# Design review: a minibinder for a DUF1398 domain-containing protein

The target is a DUF1398 domain-containing protein from Actinomycetota.

Target sequence: MSSAIENLQAAHERAAQLRPRAHGFPLVAEVLRQAGVNRYHHSIPSGTTLYLTDAGAVVMQADPVVSGMTDVAPWNRDALIAAIRTDQAGDTSYSQFTRSCWEAGVVNYDVDLSGRTCTYAGAGGEQYVESYPQVEVDQR

Starting binder sequence: MKKRRYLENASEPELQSFIQLAGYVSILLRKEGVDVEEYMDEIYEATNEVLDKYPGGISEKQAEKAEKEVIELIRKR

Modelled complex:
């Protein structure tokens, strides 16, 4: 068993135990960073994620959050920003956030965990780049 | 039902090619009215089968051809 996979599995379990206490996406990102993840790229339509970690690169395939025959929505920057703010306030789960991104026209997002930046990309080459807030995971 | 499958016995360029192909194919299948969730195994298998032809990942020049090859494999099933 690769230590990269073991680290990811432990990080996802830890993130699940901490949600929905506070912070959606920023909480998950900090848990992954503590587990050695430096960057990840999530493809919404395929449910796949590439993780670049201290222990190696891994692709994880999971069931897409967006099920059925739903096509990509038109790019809507204002809807995307609203979804991000709602999630940062702790009002959505990671899956609900991802679904809201899809509905705003996002097909993938790329996270640099050291710089705490997220790049959201649409199907037509659209992009929105934003830093997300730092959260403390071990506070209780 | 959440299933997780991991792919790590490949170079980083091959893993990047995997997510690029799977993402493009999934978008195209959704536009054609296919339920991608029901085709997850086919997408995984077809993408890996095509990538076996491209050691070190796909180049920019190869991308369109590889994408069509994945779609053709899925549609024959």
């Amino acid at each position: 068993m690769s230590s990269a996979i073991e680290n990811l599995q432990a990080a996802h379990e830890r993130a699940a135990q901490l949600r929905p206490r506070a912070h959606g996406f920023p909480l998950v990102a900090e848990v992954l960073r503590q587990a050695g993840v430096n960057r990840y790229h999530h493809s919404i339509p395929s449910g796949t994620t590439l993780y670049l970690t201290d222990a190696g690169a891994v692709v994880m395939q999971a069931d897409p959050v967006v099920s059925g025959m739903t096509d990509v929505a038109p790019w809507n920057r204002d809807a995307l920003i609203a979804a991000i703010r709602t999630d940062q306030a702790g009002d959505t789960s990671y899956s609900q956030f991802t679904r809201s991104c899809w509905e705003a026209g996002v097909v993938n997002y790329d996270v640099d965990l050291s710089g705490r930046t997220c790049t959201y990309a649409g199907a037509g080459g659209e992009q929105y780049v934003e830093s997300y807030p730092q959260v403390e995971v071990d506070q209780r | 039902m959440k299933k997780r499958r991991y792919l790590e016995n490949a170079s980083e360029p091959e893993l990047q090619s995997f997510i690029q192909l799977a993402g493009y194919v999934s978008i195209l299948l959704r536009k054609e009215g296919v339920d991608v969730e029901e085709y997850m195994d086919e997408i995984y298998e077809a993408t890996n089968e095509v990538l076996d032809k491209y050691p070190g990942g796909i180049s920019e020049k190869q991308a369109e051809k590889a994408e069509k090859e994945v779609i053709e494999l899925i549609r024959k099933r």

The structures, contacts and binding outcomes below all come from computational models, and none should be taken as a laboratory result.

## 1. Positions 19, 22, 40 and 65

This round changes I to T at position 19, A to V at position 22, M to R at position 40 and K to E at position 65. In the binder's first helix, I19 lies against the target's H41, S43, T48, T49 and L50, while A22 only grazes S46. M40, in the second helix, covers the target's Q61 and P64. K65, in the third helix, has no steady target contact.

In this variant, the interaction with the target is predicted to be strengthened, so all four mutations carry forward. T19 keeps only T48 and L50, V22 now rests on S46, and R40 forms a salt bridge with the target's D63. That pairing of opposite charges probably helps, though the round does not isolate it.

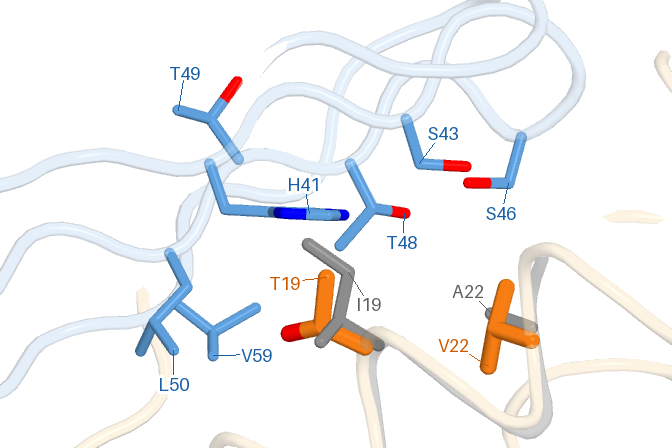
I19T and A22V beside the target's H41, S43, S46, T48, T49, L50 and V59, with the old side chains in gray, the new ones in orange and the target's residues in blue. Here and below, any dashes link polar atoms that lie close in one sampled model; the discussion ignores those that don't recur across predictions.

## 2. Positions 2, 26 and 33

The mutations are K to Q at position 2, S to A at position 26 and G to A at position 33. K2, in a loop near the binder's start, sits against the target's D63. S26, in the first helix, rests on P45 and S46, and G33, in the loop after that helix, just brushes M69.

Relative to the current lead, the trio makes the predicted interaction neither stronger nor weaker, and the lead stands. Q2 loses D63, but A26 and A33 keep the old contacts. S26 makes no hydrogen bond to the target, which may be why a small nonpolar residue can stand in for it.

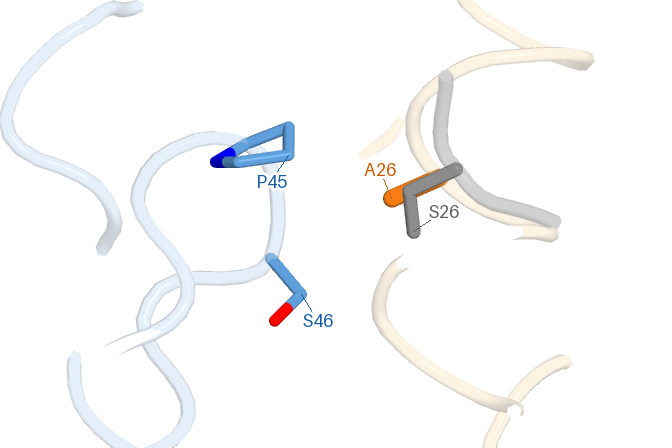
S26A beside the target's P45 and S46.

## 3. Positions 12, 30 and 44

Here E becomes Q at position 12, R becomes Q at position 30 and Y becomes R at position 44. E12, in the first helix, covers the target's L52 and A57. R30, near that helix's end, hydrogen-bonds to the backbone of P45, S67 and T70 and lies against P45, G68 and W102. Y44, in the second helix, hydrogen-bonds to T48 and rests on Q61.

Binding to the target is what this round examines, and the predicted result is a large loss relative to the current lead, which stays. Q12 keeps its contacts, R44 only skims Q61, and Q30 keeps W102 but none of the hydrogen bonds. Glutamine is shorter than arginine and uncharged, a likely handicap at position 30, but the three mutations are not separated.

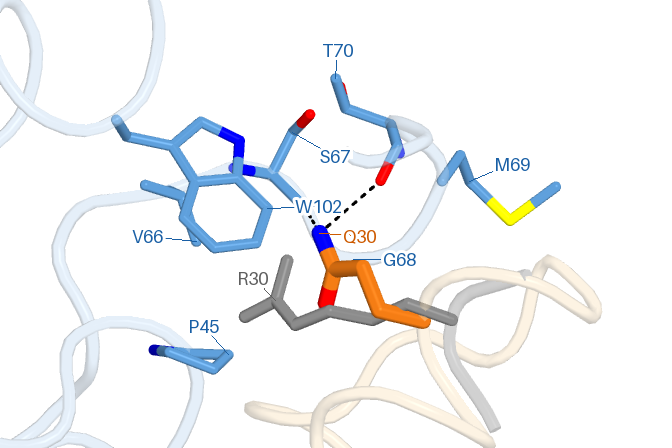
R30Q beside the target's P45, V66, S67, G68, M69, T70 and W102.

## 4. Positions 5, 26 and 37

The mutations are R to Y at position 5, S to D at position 26 and E to L at position 37. R5 sits in the binder's only strand, where its backbone pairs with that of the target's Q61 and its side chain also lies on Q61. S26 touches P45 and S46. E37, in a loop, rests on P64 with its charge uncomfortably near that of D63.

Compared with the current lead, this combination produces much looser predicted binding, and nothing is carried forward. The whole pose moves. Y5 now covers I5, Q9, H12, V58 and M60 and hydrogen-bonds to H12, while D26 keeps only S46 and L37 keeps P64. Much of the surface Y5 takes is what Y6 covers in the lead, so the bulky new ring may be displacing the strand.

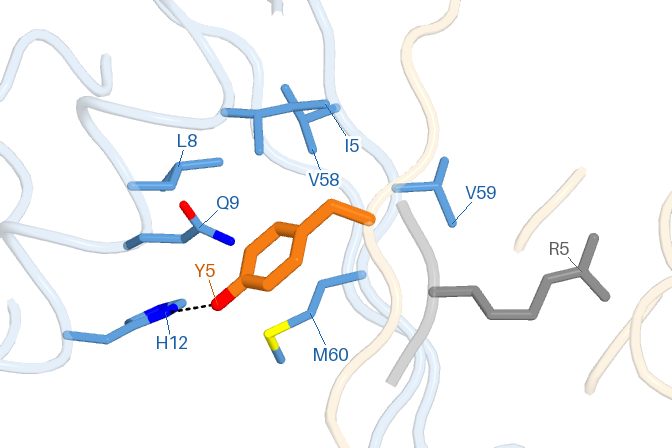
R5Y beside the target's I5, L8, Q9, H12, V58, V59 and M60.

## 5. Positions 6, 7, 26 and 33

This round combines Y to V at position 6, L to M at position 7, S to L at position 26 and G to F at position 33. In the strand, Y6 covers the target's I5, Q9, V58 and M60, while L7 pairs backbone to backbone with V59 and touches V59 and Q61. S26 sits on P45 and S46, and G33 grazes M69.

Y6V, L7M, S26L and G33F together: a far worse binder, by prediction, and the lead is unchanged. The model finds no placement it can trust, so there are no new contacts to interpret. Valine is much smaller than tyrosine and may leave the patch around I5 and M60 poorly filled, but any of the four could contribute.

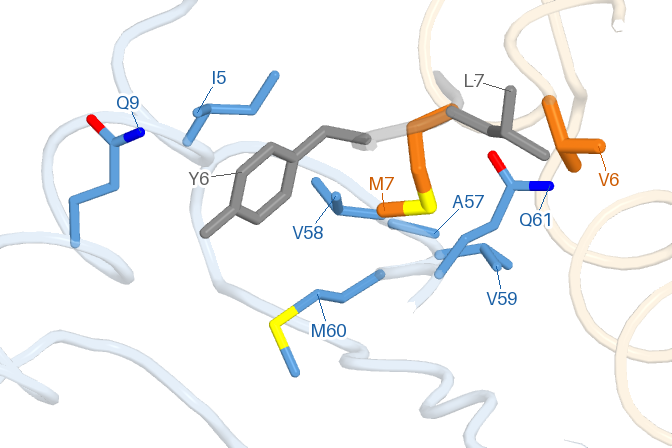
Y6V and L7M, laid onto the earlier design's pose, beside the target's I5, Q9, A57, V58, V59, M60 and Q61.

## 6. Positions 30, 36 and 40

R becomes L at position 30, V becomes P at position 36 and R becomes I at position 40. R30 holds the backbone of the target's P45, S67 and T70 and lies on P45, G68 and W102. V36, in the loop after the first helix, pairs backbone to backbone with G68 and rests on it. R40 has its salt bridge with D63 and touches A62.

In this variant, the interaction with the target is predicted to be greatly weakened, and the lead stays. L30 keeps only W102, P36 loses the G68 pairing, and I40 shifts to S46. Leucine and isoleucine cannot replace the polar contacts of arginine, which probably accounts for part of the loss.

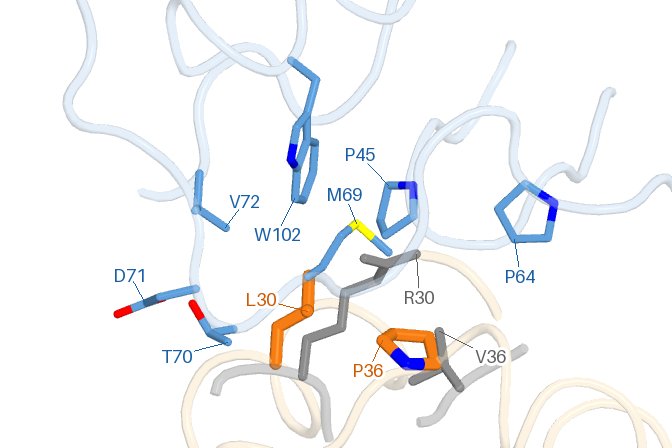
R30L and V36P beside the target's P45, P64, M69, T70, D71, V72 and W102.

## 7. Positions 6, 12, 15 and 31

The mutations are Y to W at position 6, E to L at position 12, L to K at position 15 and K to R at position 31. Y6 covers I5, Q9, V58 and M60 on the target. In the first helix, E12 touches L52 and A57, L15 rests on A57 and V59, and K31 forms a salt bridge with D71.

Relative to the current lead, the four mutations make the predicted interaction far weaker, and none is kept. Again the model offers no dependable pose. A charged lysine at position 15 would face the nonpolar A57 and V59, a plausible mismatch, but the round cannot single it out.

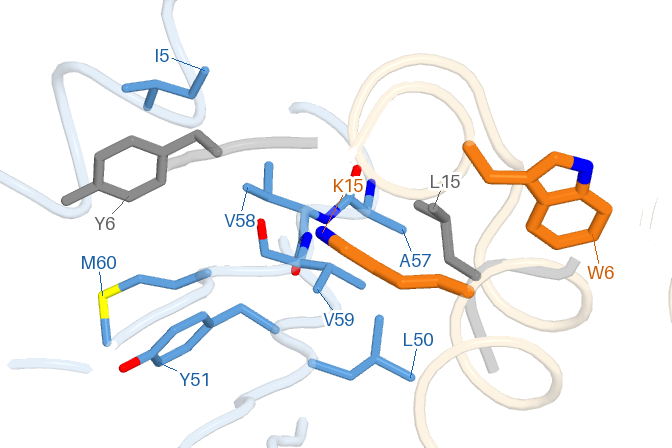
Y6W and L15K, laid onto the earlier design's pose, beside the target's I5, L50, Y51, A57, V58, V59 and M60.

## 8. Positions 12, 16, 19 and 44

E becomes I at position 12, Q becomes M at position 16, T returns to I at position 19 and Y becomes I at position 44. E12 covers the target's L52 and A57, Q16 sits on L50, and T19 touches T48 and L50. Y44 hydrogen-bonds to T48 and rests on Q61.

Binding to the target is again the question, and the predicted result is a loss relative to the current lead, which remains. I19 regains H41, S43 and T49, and M16 still covers L50, but I12 loses L52 and I44 loses the T48 hydrogen bond. The nonpolar I19 meets several polar residues, which may limit the value of its extra contacts.

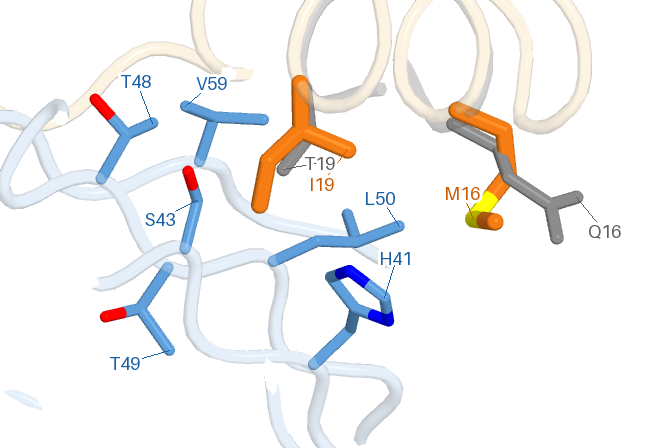
Q16M and T19I beside the target's H41, S43, T48, T49, L50 and V59.

## 9. Positions 12, 27 and 44

The mutations are E to Y at position 12, I to L at position 27 and Y to M at position 44. E12 covers L52 and A57 on the target. I27, late in the first helix, rests on P45 and V107, and Y44 has its hydrogen bond to T48 and its contact with Q61.

Compared with the current lead, this set produces tighter predicted binding, and all three mutations join the lead. Y12 adds L50 to its contacts, L27 adds V72 and W102, and M44 keeps Q61 without the T48 hydrogen bond. The larger, uncharged Y12 probably suits its nonpolar surroundings better than glutamate, though the gain belongs to the set.

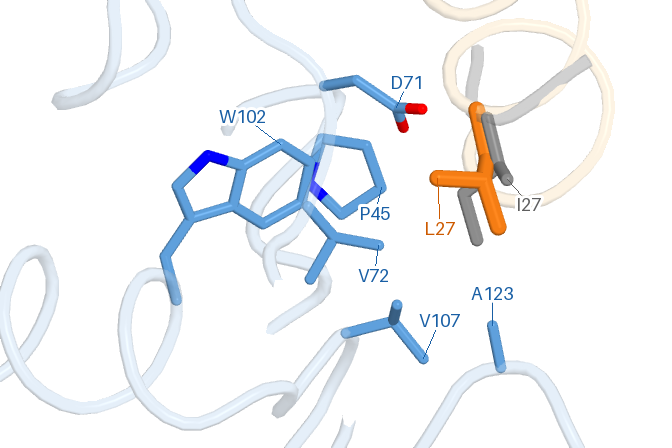
I27L beside the target's P45, D71, V72, W102, V107 and A123.

## 10. Positions 6, 19, 23 and 30

Y becomes H at position 6, T becomes S at position 19, G becomes E at position 23 and R becomes Q at position 30. Y6 now covers the target's I5, V58 and M60, T19 sits on L50, and G23 grazes S43, P45 and S46. R30 hydrogen-bonds to the backbone of P45, V66, S67 and T70.

Y6H, T19S, G23E and R30Q together: a far worse binder, by prediction, so the lead holds. No trustworthy pose emerges. Histidine is more polar than tyrosine and may fit the nonpolar patch less well, but the missing pose leaves the cause open.

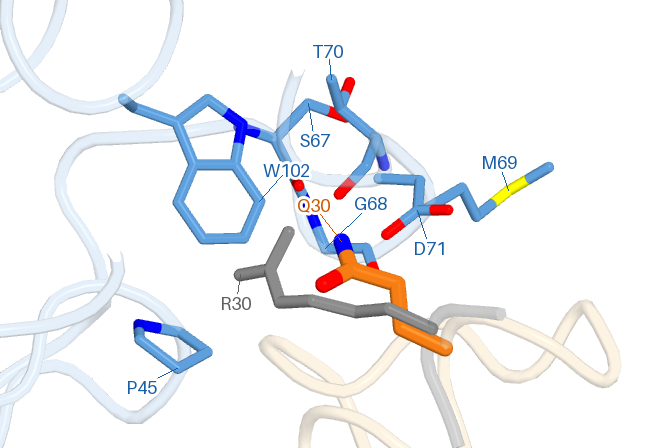
R30Q, laid onto the earlier design's pose, beside the target's P45, S67, G68, M69, T70, D71 and W102.

## 11. Positions 18, 30 and 44

This round makes F to Q at position 18, R to Y at position 30 and M to D at position 44. F18, in the first helix, rests on the target's V59. R30 has its backbone hydrogen bonds to P45, V66, S67 and T70, and M44 covers Q61.

In this variant, the interaction with the target is predicted to be greatly weakened, and nothing carries forward. Y30 still covers P45, V66 and W102 but makes none of the hydrogen bonds, while Q18 and D44 have only glancing contacts. An aromatic ring can cover W102, yet it probably cannot replace arginine's several polar contacts.

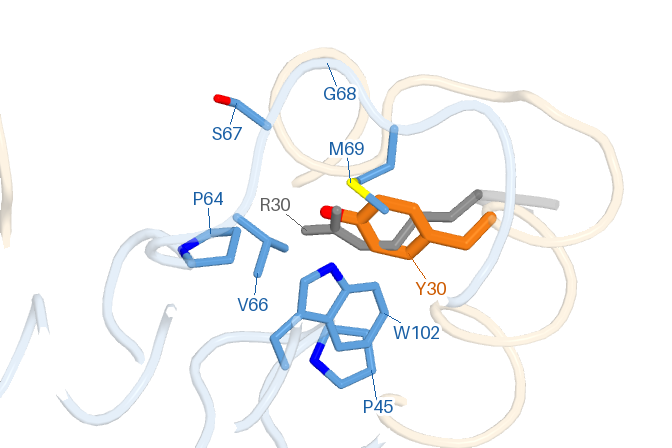
R30Y beside the target's P45, P64, V66, S67, G68, M69 and W102.

## 12. Positions 1, 8 and 31

The mutations are M to F at position 1, E to D at position 8 and K to R at position 31. M1 only grazes the target's D63. E8, in the loop after the strand, hydrogen-bonds to S2 and touches I5, and K31 has its salt bridge with D71.

Relative to the current lead, these mutations make the predicted interaction far weaker, and the lead stays. None of the three new residues keeps a steady target contact, and the unchanged R30 loses its bonds to S67 and T70. Aspartate is shorter than glutamate and may not reach S2, but the contacts do not explain why arginine fails to keep the D71 salt bridge.

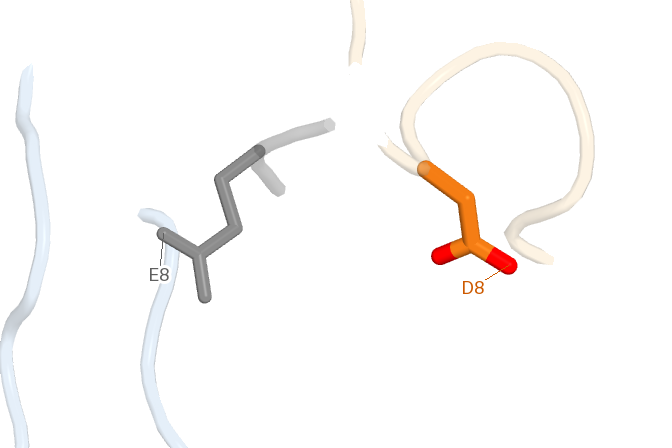
E8D, with the old binder laid onto the new pose and no target residue close enough to be drawn.

## 13. Positions 10, 38, 62 and 74

A becomes M at position 10, E becomes K at position 38, Q becomes E at position 62 and I becomes L at position 74. Position 10 is in the loop before the first helix, 38 is in the second helix, and 62 and 74 are in the third. None has a steady target contact.

Binding to the target is examined once more, and the predicted result is a gain over the current lead, so all four are adopted. The new residues do not touch the target either. F18 picks up T48 and R40 picks up A62, but these small shifts do not clearly explain the gain.

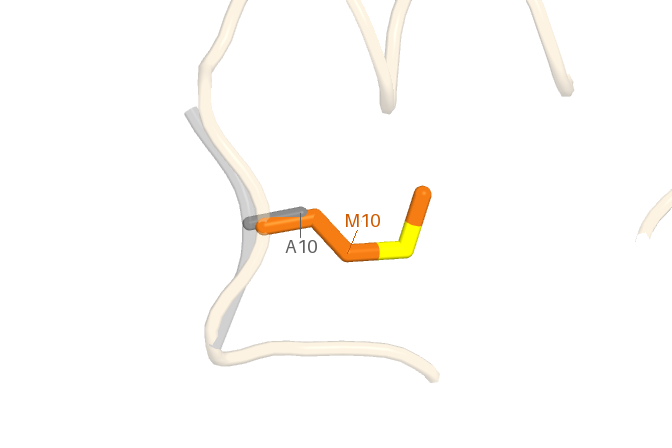
A10M, with no target residue close enough to be drawn.

## 14. Positions 45, 66 and 67

The mutations are E to D at position 45, in the second helix, and A to K at position 66 and E to K at position 67, both in the third. All three old residues sit away from the target.

Compared with the current lead, the set produces tighter predicted binding, and it is carried forward. The new residues also lack steady target contacts, so the interface offers no explanation.

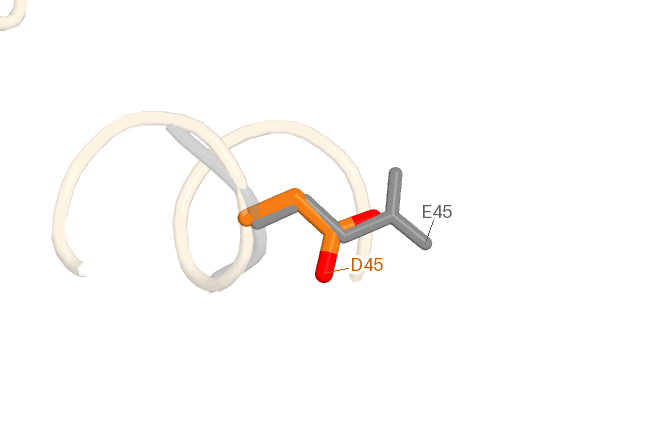
E45D, with no target residue close enough to be drawn.

## 15. Positions 15, 19, 22 and 40

L becomes A at position 15, T becomes I at position 19, V becomes L at position 22 and R becomes Q at position 40. L15 covers the target's L50, A57, V58 and V59, T19 touches L50, and V22 rests on S46 and T48. R40 has its salt bridge with D63 and lies on Q61 and A62.

L15A, T19I, V22L and R40Q together: a far worse binder, by prediction, and the lead is unchanged. A15 keeps only L50. I19 again gains H41, S43, T48 and T49, L22 matches V22, and Q40 trades the salt bridge for hydrogen bonds to the backbone of S46 and A62. The small A15 probably leaves nonpolar surface uncovered, though R40Q may matter as well.

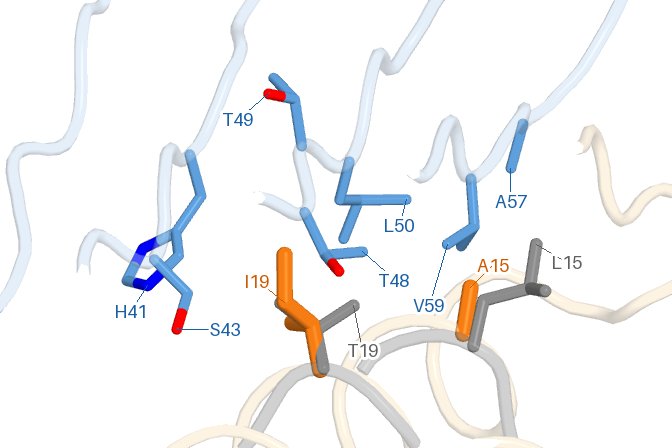
L15A and T19I beside the target's H41, S43, T48, T49, L50, A57 and V59.

## 16. Positions 8, 23 and 30

The mutations are E to Y at position 8, G to T at position 23 and R to K at position 30. E8 hydrogen-bonds to the target's S2 and touches I5, and G23 grazes S43, P45 and S46. R30 bonds to the backbone of P45, S67 and T70 and lies on P45, G68 and W102.

In this variant, the interaction with the target is predicted to be greatly weakened, and the lead stands. Y8 swaps S2 and I5 for G56, and T23 gains a hydrogen bond to S43. K30 still covers P45 and W102 but bonds to the backbone of V66 and G68 instead. Lysine keeps the positive charge but can make fewer hydrogen bonds than arginine, a likely part of the loss.

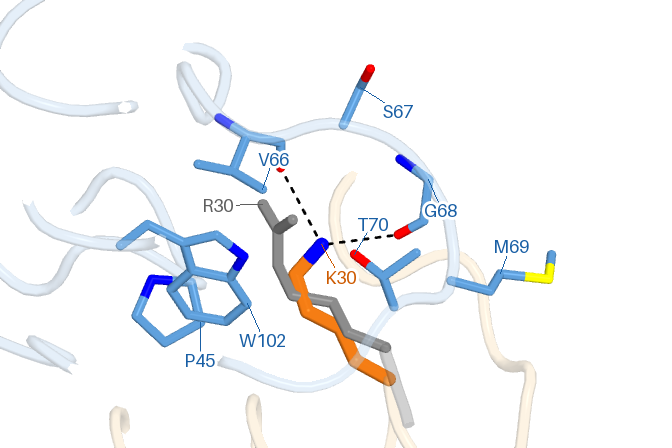
R30K beside the target's P45, V66, S67, G68, M69, T70 and W102.

## The overall best

The best design is the lead from round 14, which carries every mutation adopted in rounds 1, 9, 13 and 14. Its predicted improvement over the start is large, and its modelled interface is confident.

Final binder sequence: MKKRRYLENMSYPELQSFTQLVGYVSLLLRKEGVDVEKYRDEIMDATNEVLDKYPGGISEKEAEEKKKEVIELLRKR

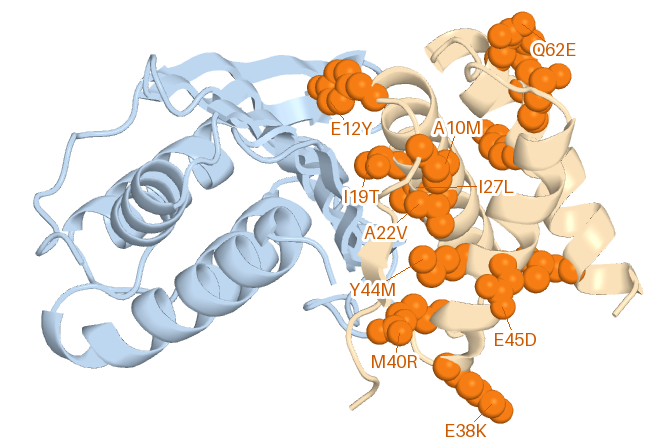
The whole final complex, with the target in pale blue, the binder in pale orange and the side chains that differ from the start shown as orange spheres.

## What this target wants from a binder

The predictions most consistently favor arginine at position 30, where it reaches the backbone of the target's P45, S67 and T70 and lies against W102. Glutamine, leucine, tyrosine and lysine all appear there in heavily losing rounds, always alongside other mutations.

The strand favors tyrosine at position 6, over the target's I5, V58 and M60; valine, tryptophan and histidine each coincide with the loss of a reliable pose. In the first helix, a large nonpolar residue at position 15 and tyrosine at position 12 suit the patch around L50, L52 and A57, while L27 suits P45, V72, W102 and V107. Lysine or alanine at position 15 is best avoided.

Charge matters at the edges. R40 pairs with the target's D63, K31 is worth keeping near D71, and E8 is worth keeping near S2. At position 19, threonine looks preferable to isoleucine, even though isoleucine touches more of the target. Position 44 accepts methionine, while arginine, isoleucine and aspartate appear only in losing rounds.

Position 26 tolerates serine or alanine; leucine and aspartate there appear only in heavy losses. Changes away from the interface, at positions such as 10, 38, 45, 66 and 67, accompany predicted gains that the contacts do not explain. Because nearly every round mixes mutations, these are preferences to test one at a time, not settled rules.